Side-chain swaps in a minibinder against a DUF2846 domain-containing protein

The target is a DUF2846 domain-containing protein from Gammaproteobacteria.

Target sequence: MKIIAILLFPLFLTGCYTQTSVKEMIKDTENYQTPYLTSADKGLIYVVRPSSLYGIFKYNVFLDGQSDANQIGYTRGNQYIYFYVEPGQHTVTSTAENTSNVTFDIKAGETQYLIQDASFGFLFGRNSLDKLNPVEGKYYIKHTKLGTLNQASPQ

Starting binder sequence: DDEIEIEIKIYIHIINYGDGEVIIIFGIEIEIRFSDDERLIINIPIFFEIDEDEGTVTIEILVNIEYEADGEEVEVAQSVEFTIPIDDDDQ

In silico complex, binder last:
Amino acid sequence: MKIIAILLFPLFLTGCYTQTSVKEMIKDTENYQTPYLTSADKGLIYVVRPSSLYGIFKYNVFLDGQSDANQIGYTRGNQYIYFYVEPGQHTVTSTAENTSNVTFDIKAGETQYLIQDASFGFLFGRNSLDKLNPVEGKYYIKHTKLGTLNQASPQ
Amino acid sequence: DDEIEIEIKIYIHIINYGDGEVIIIFGIEIEIRFSDDERLIINIPIFFEIDEDEGTVTIEILVNIEYEADGEEVEVAQSVEFTIPIDDDDQ
């Protein structure tokens, strides 16, 4: 009998994590409006990082390239960012110890939600980036805070 | 070849974001190998972010446990995070 019971510690950790059902998310968000309005001329993209895991670290977010000019901003744990894009095909890139990206088409007036997550890494964690359905998107945006948007404001 | 092998690493690392933001990583990783096909990894880092502009320290404590047996893997991770002021202005 091998001792998987050495995992006694997870009993204390996992007992606090109850997965929220889709029905609960719908009810929780029934009177909630996401904070930024759709645009008649542009698509709206949210990137939400709902986990607190490695949350102290900044994960950078880029649009259509990975140069400094393409950086939209960054997230920490329990944060989201948003940005408007021209209609058409776009690639959003997320960086931590590794690089992840998602490519999709977006129409004017459309909102696309992306989920950014963190997993075990060597120092500050590894990231993932995936499409997120609007129900989960609304739910996570409601329960997170605005992250850091890169503002190229002249002084 | 039923020997249990234990490897312990203690590590410290510093990440400097610039402009007053520094994260100090201090942690311990324990790997216990029971056989060629069975191991347990326990990793417990503590992250300290010093924000000199805000006058705060943010602390995150992470517990990550990974168990592998016969090509299958179970992984559990949890963290807590909190922020405290670092000055003595409670006068």
């Amino acid at each position: 009998m091998k001792i998987i019971a050495i995992l006694l510690f997870p009993l204390f950790l996992t007992g606090c994590y109850t997965q929220t059902s889709v029905k609960e998310m719908i009810k929780d968000t029934e009177n909630y409006q996401t904070p930024y309005l759709t645009s008649a001329d542009k698509g709206l993209i949210y990137v939400v990082r709902p986990s607190s895991l490695y949350g102290i670290f900044k994960y950078n977010v880029f649009l259509d390239g990975q140069s400094d000019a393409n950086q939209i901003g960054y997230t920490r744990g329990n944060q989201y960012i948003y940005f408007y894009v021209e209609p058409g095909q776009h690639t959003v890139t997320s960086t931590a110890e590794n690089t992840s990206n998602v490519t999709f088409d977006i129409k004017a007036g459309e909102t696309q939600y992306l989920i950014q997550d963190a997993s075990f890494g060597f120092l500050f964690g590894r990231n993932s980036l995936d499409k997120l359905n609007p129900v989960e998107g609304k739910y996570y945006i409601k329960h997170t805070k605005l992250g850091t948007l890169n503002q190229a404001s002249p002084q | 070849d039923d020997e249990i092998e234990i490897e312990i690493k203690i590590y410290i690392h510093i990440i400097n974001y610039g402009d007053g933001e520094v994260i100090i990583i201090f942690g311990i990783e324990i790997e216990i190998r029971f056989s060629d096909d069975e191991r347990l990894i326990i990793n417990i880092p503590i992250f300290f972010e010093i924000d000199e502009d805000e006058g705060t320290v943010t602390i995150e404590i992470l517990v990550n446990i990974e168990y592998e047996a016969d090509g299958e893997e179970v992984e559990v991770a949890q963290s807590v995070e909190f922020t405290i002021p670092i000055d003595d202005d409670d006068q």

All structures and effects on binding described here are computed, not measured.

The first trial, E60→D, shortens a binder glutamate that hydrogen-bonds to the target backbone at Y54, G55 and I56. With this swap, predicted affinity falls, and the parent sequence, the best design so far, stands. D60 only packs against I56, and binder S79 loses contacts with target S52 and L53. Aspartate is probably too short to reach the loop backbone.

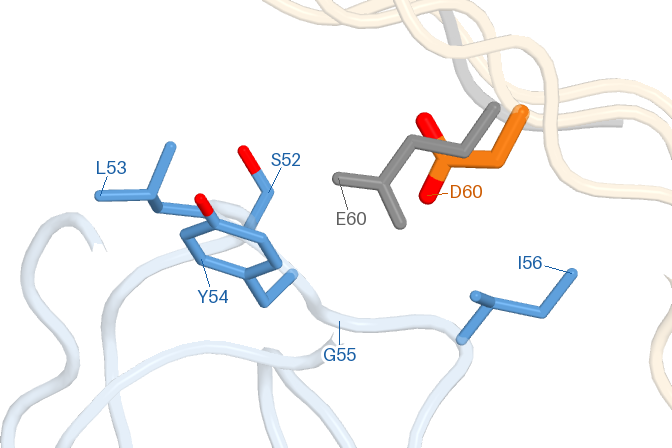
E60→D beside target S52 to I56, with the old side chain gray, the new one orange and target residues blue. These views use one predicted model apiece and draw its polar contacts as dashes; the description keeps to bonds found in a majority of the models.

Next comes I15→W/E49→R/E60→I. Binder I15 touches target F124, E49 pairs with target R76, and E60 holds the loop backbone. The modelled hold becomes far looser, and the swaps are dropped. No reliable pose emerges. Arginine may repel R76, and an isoleucine side chain cannot hydrogen-bond, but neither effect is isolated.

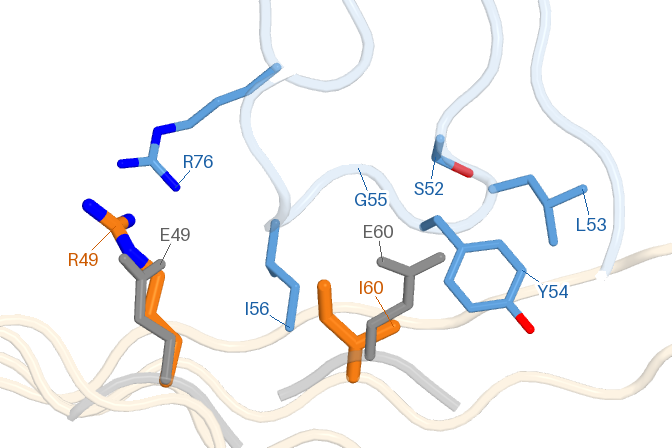
E60→I and E49→R with target S52 to I56 and R76.

E49→L replaces the strand 3 glutamate that lies against target I56 and forms a salt bridge with R76. The change is predicted to help binding and enters the parent sequence. L49 keeps the I56 contact without the bridge, while binder I15 and I25 lose target F124 and L123, respectively. A nonpolar neighbor for I56 appears to be worth more than this charge pair.

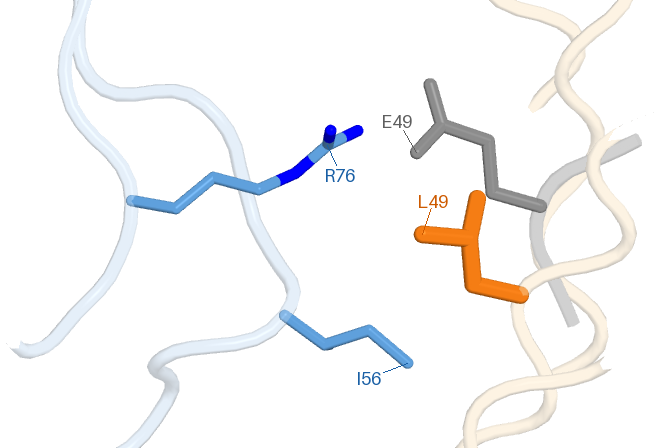
E49→L with target I56 and R76.

I23→K/L62→F alters two nonpolar contacts, binder I23 on target I56 and F57, and binder L62 on target L53 and Y54. This binder is a far weaker predicted hit than the parent sequence and is discarded. It cannot be placed with confidence. A charge against a hydrophobic patch, crowding by the larger ring, or both could be responsible.

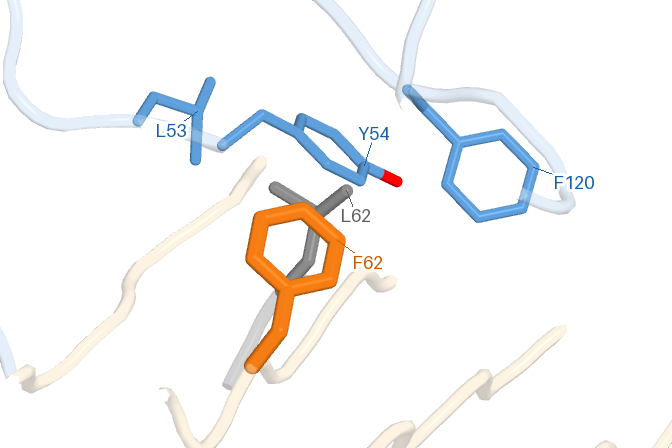
L62→F with target L53, Y54 and F120.

In E21→R/F48→E, the binder's original E21 bridges target K58 and R76, whereas F48 only grazes target I56. Binding is expected to decrease sharply, so the parent sequence stays. The model finds no dependable pose. Placing arginine between two positive residues is a plausible cause, although F48→E may contribute.

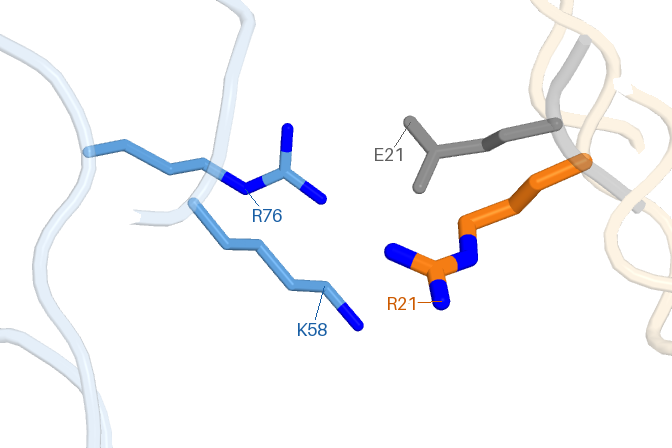
E21→R with target K58 and R76.

E60→D/E81→R again shortens the binder's backbone-bonding glutamate and replaces a second one that brushes target S52, G55 and I56. The pair rates as neutral for predicted binding and is not kept. D60 again lacks the backbone bonds, while R81 packs on G55 and I56. That packing may compensate, though the parent sequence also differs from that of the first trial.

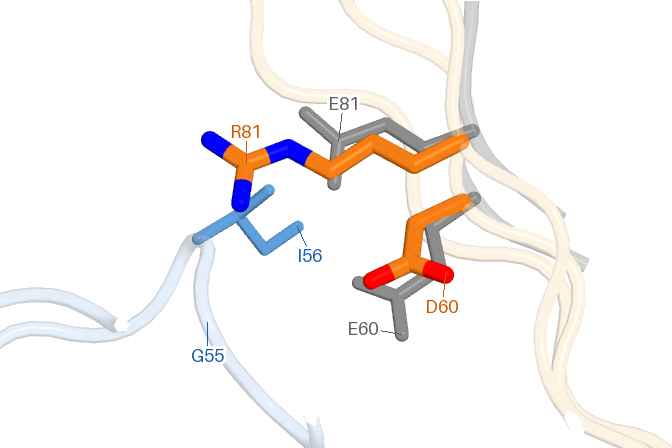
E60→D and E81→R with target G55 and I56, the old binder overlaid on the new pose.

F47→N/Q78→R removes a binder ring resting on target Y54, I56 and F57, and a glutamine bonded to the backbone of target L11. With both introduced, computed affinity rises, and both are carried forward. N47 still touches I56 and F57, and R78 keeps the L11 bond. Binder I25 regains target L123 and binder E38 pairs with target K2, while E60 and S79 each give up some hydrogen bonding. The gain may reflect a small repositioning and cannot be assigned to either swap.

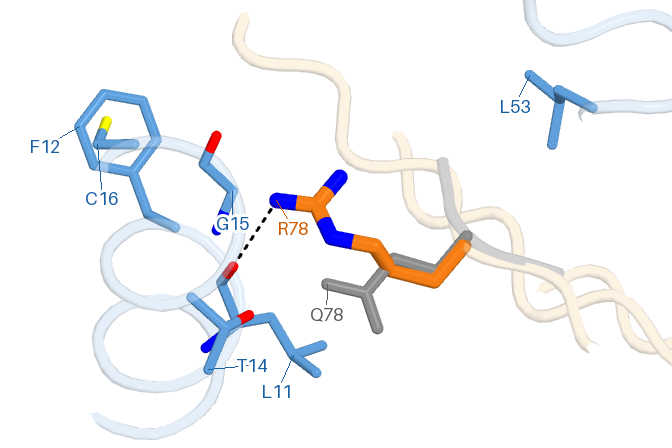
Q78→R with target L11, F12 and neighbors, the old binder overlaid on the new pose.

E21→A/I41→K/L49→M changes the binder's partners for target K58 and R76 (E21), F120 (I41) and I56 (L49). The predicted hold is much looser, and the parent sequence is retained. A21 forms no salt bridges, K41 scarcely reaches F120, and M49 still packs on I56. Both trials that remove E21 fare badly, suggesting that its charge matters, though neither tests it alone.

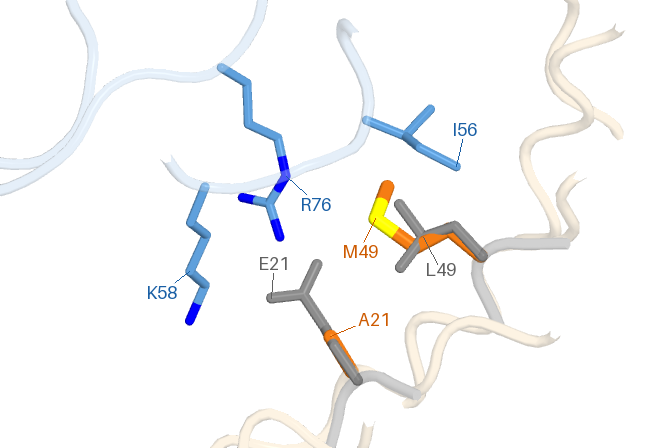
L49→M and E21→A with target I56, K58 and R76.

S79→H/D90→F replaces a binder serine now barely in reach of target S52 and L53, and a loop aspartate with no lasting contact. The change hurts modelled binding and is rejected. H79 hydrogen-bonds to and packs on S52 and L53, and F90 finds no partner. However, binder L62 and A77 lose L53, and binder N64 loses its bond to target Y54. Histidine seems to gain its contacts at its neighbors' expense.

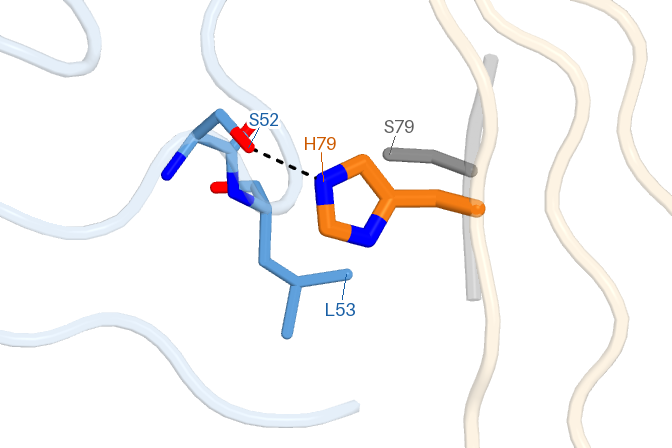
S79→H with target S52 and L53.

I28→V/L62→I/A77→T involves binder I28, which has no steady contact, L62 on target L53 and Y54, and A77 on L53. This variant is a stronger predicted hit and becomes the parent sequence. V28 remains out of contact, T77 stays on L53, and I62 adds target F120, as does binder P45. Binder E60 loses its G55 bond and I56 packing, and N64 its Y54 bond. Better packing around F120 may outweigh these losses, but no swap is isolated.

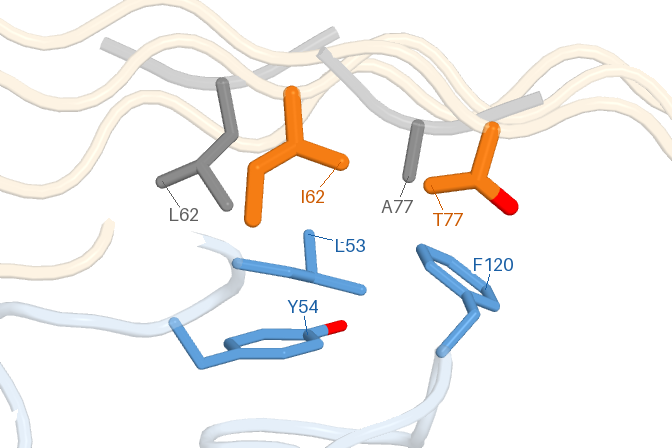
L62→I and A77→T with target L53, Y54 and F120.

V74→Q/I84→L changes two strand 5 residues that make no persistent target contact. Binding is expected to stay level, and neither swap is adopted. The new side chains also lack steady partners, which probably explains the result. Binder I65 and Y67 slip off target L8 and I4, and E38 packs on target K2, with no evident net effect.

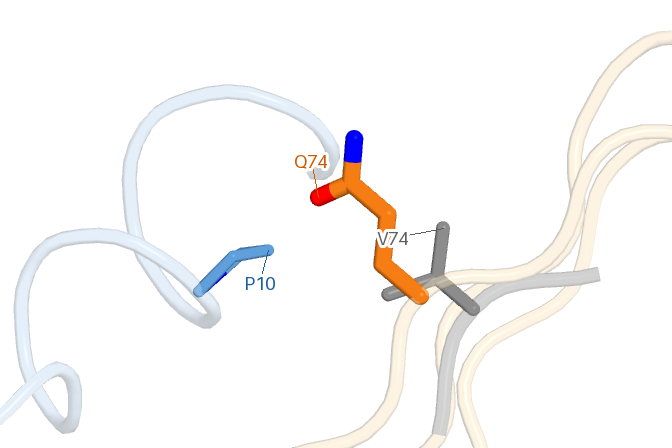
V74→Q with target P10.

N43→T/I65→V modifies the binder's contacts with target F120 and L8, respectively. The pair counts as neutral for predicted binding, leaving the parent sequence unchanged. T43 keeps F120, V65 loses L8, and binder P45 and I62 come away from F120. The L8 contact looks dispensable, and the result cautions against crediting F120 packing alone for the earlier gain.

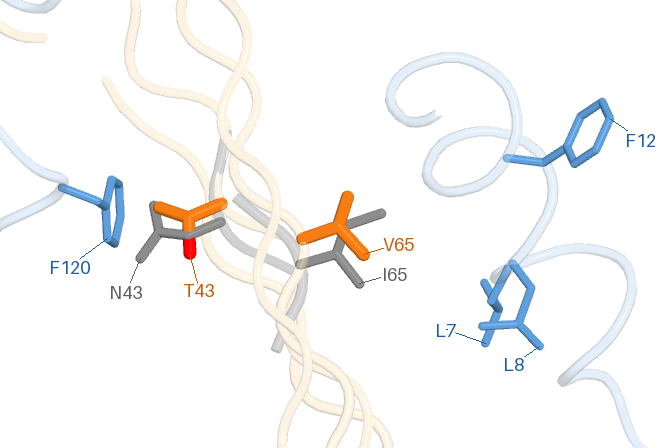
I65→V and N43→T with target L7, L8, F12 and F120.

K9→L/N43→T/D90→F combines the swap facing target F120 with two at binder positions lacking stable contacts. Computed affinity holds steady, and the swaps are set aside. L9 and F90 engage nothing consistently, while T43 packs on F120 and binder I62 again leaves it. Position 43 apparently accepts either small polar side chain.

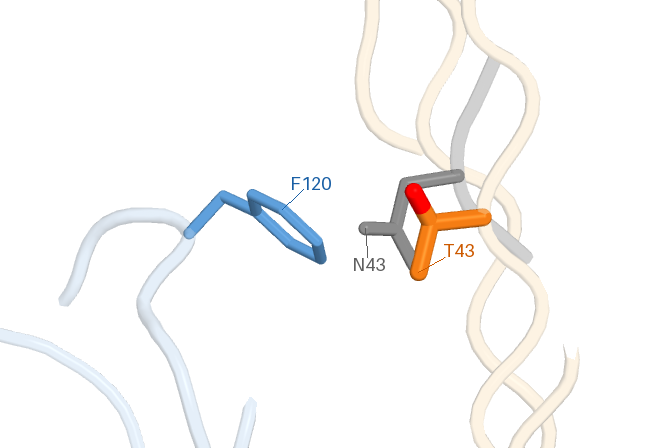
N43→T with target F120.

In K9→L/V74→Q/E81→I, only binder E81 starts in contact, lightly, with target S52, G55 and I56. The predicted hold is neither tighter nor looser, and the parent sequence remains. L9 has no steady partner, Q74 reaches target F12, and I81 packs on S52. These additions are probably too peripheral to matter.

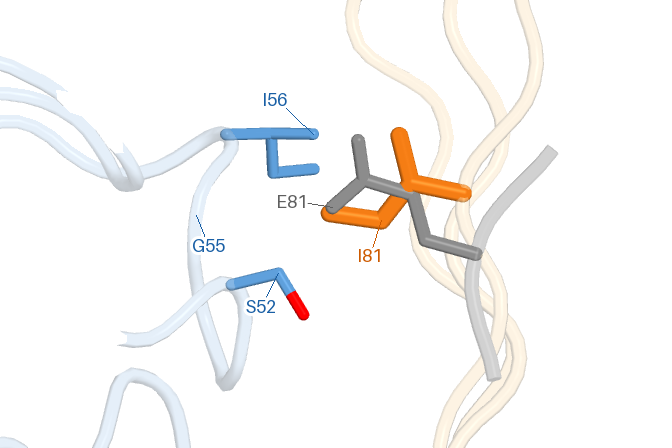
E81→I with target S52, G55 and I56.

I25→L/L49→F/R78→N alters binder I25 on target F57 and L123, L49 on target I56, and R78, which now skims target L11 and F12. The change is predicted to hurt binding severely and is not kept. L25 preserves its partners, F49 packs on I56 and R76, and N78 hydrogen-bonds to target Y17. Binder D19 loses its salt bridge to target K58, and P45 and I62 lose F120. The bulkier F49 may displace the binder, but the contacts do not identify a single cause.

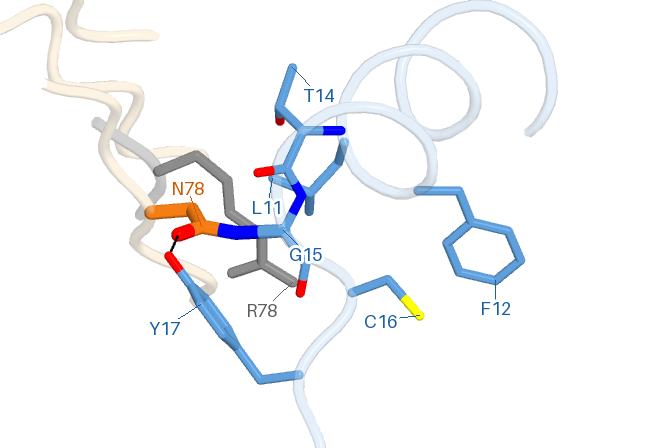
R78→N with target L11, F12 and T14 to Y17.

The best design overall carries I28→V/F47→N/E49→L/L62→I/A77→T/Q78→R. It has a confidently modelled interface and far better predicted binding than the start.

Final binder sequence: DDEIEIEIKIYIHIINYGDGEVIIIFGVEIEIRFSDDERLIINIPINFLIDEDEGTVTIEIIVNIEYEADGEEVEVTRSVEFTIPIDDDDQ

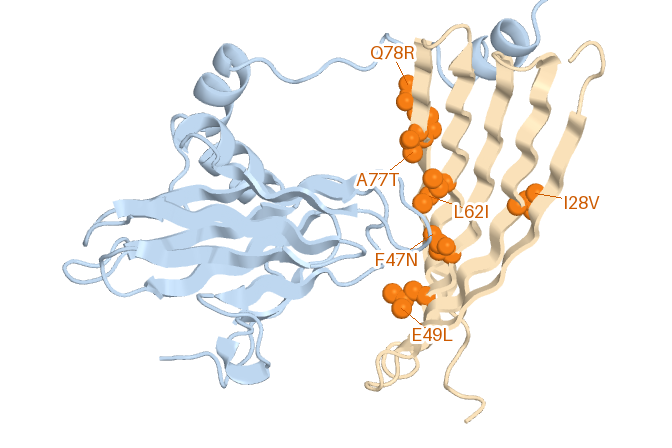
The final complex, with the target pale blue, the binder pale orange and side chains that differ from the start as orange spheres.

The predictions favor a binder sheet that covers the target's hydrophobic loop residues L53, Y54, I56 and F57, together with F120 and L123. Medium-sized aliphatic side chains suit binder positions 15, 23, 25, 49 and 62, with the clearest evidence for leucine at 49. Smaller residues suffice at 43, 47 and 77. Glutamate at binder position 60 reaches the loop backbone, while acidic D19 and E21 complement target K58, with E21 also meeting R76.

The predictions disfavor shortening E60 on its own. On the weaker evidence of combined swaps, they also disfavor removing the charge at 21, placing positive residues at 23, 41 or 49, and adding rings at 15, 49, 62 or 79. Trials that swap binder positions 9, 65, 74, 81 or 84 show little change in computed binding.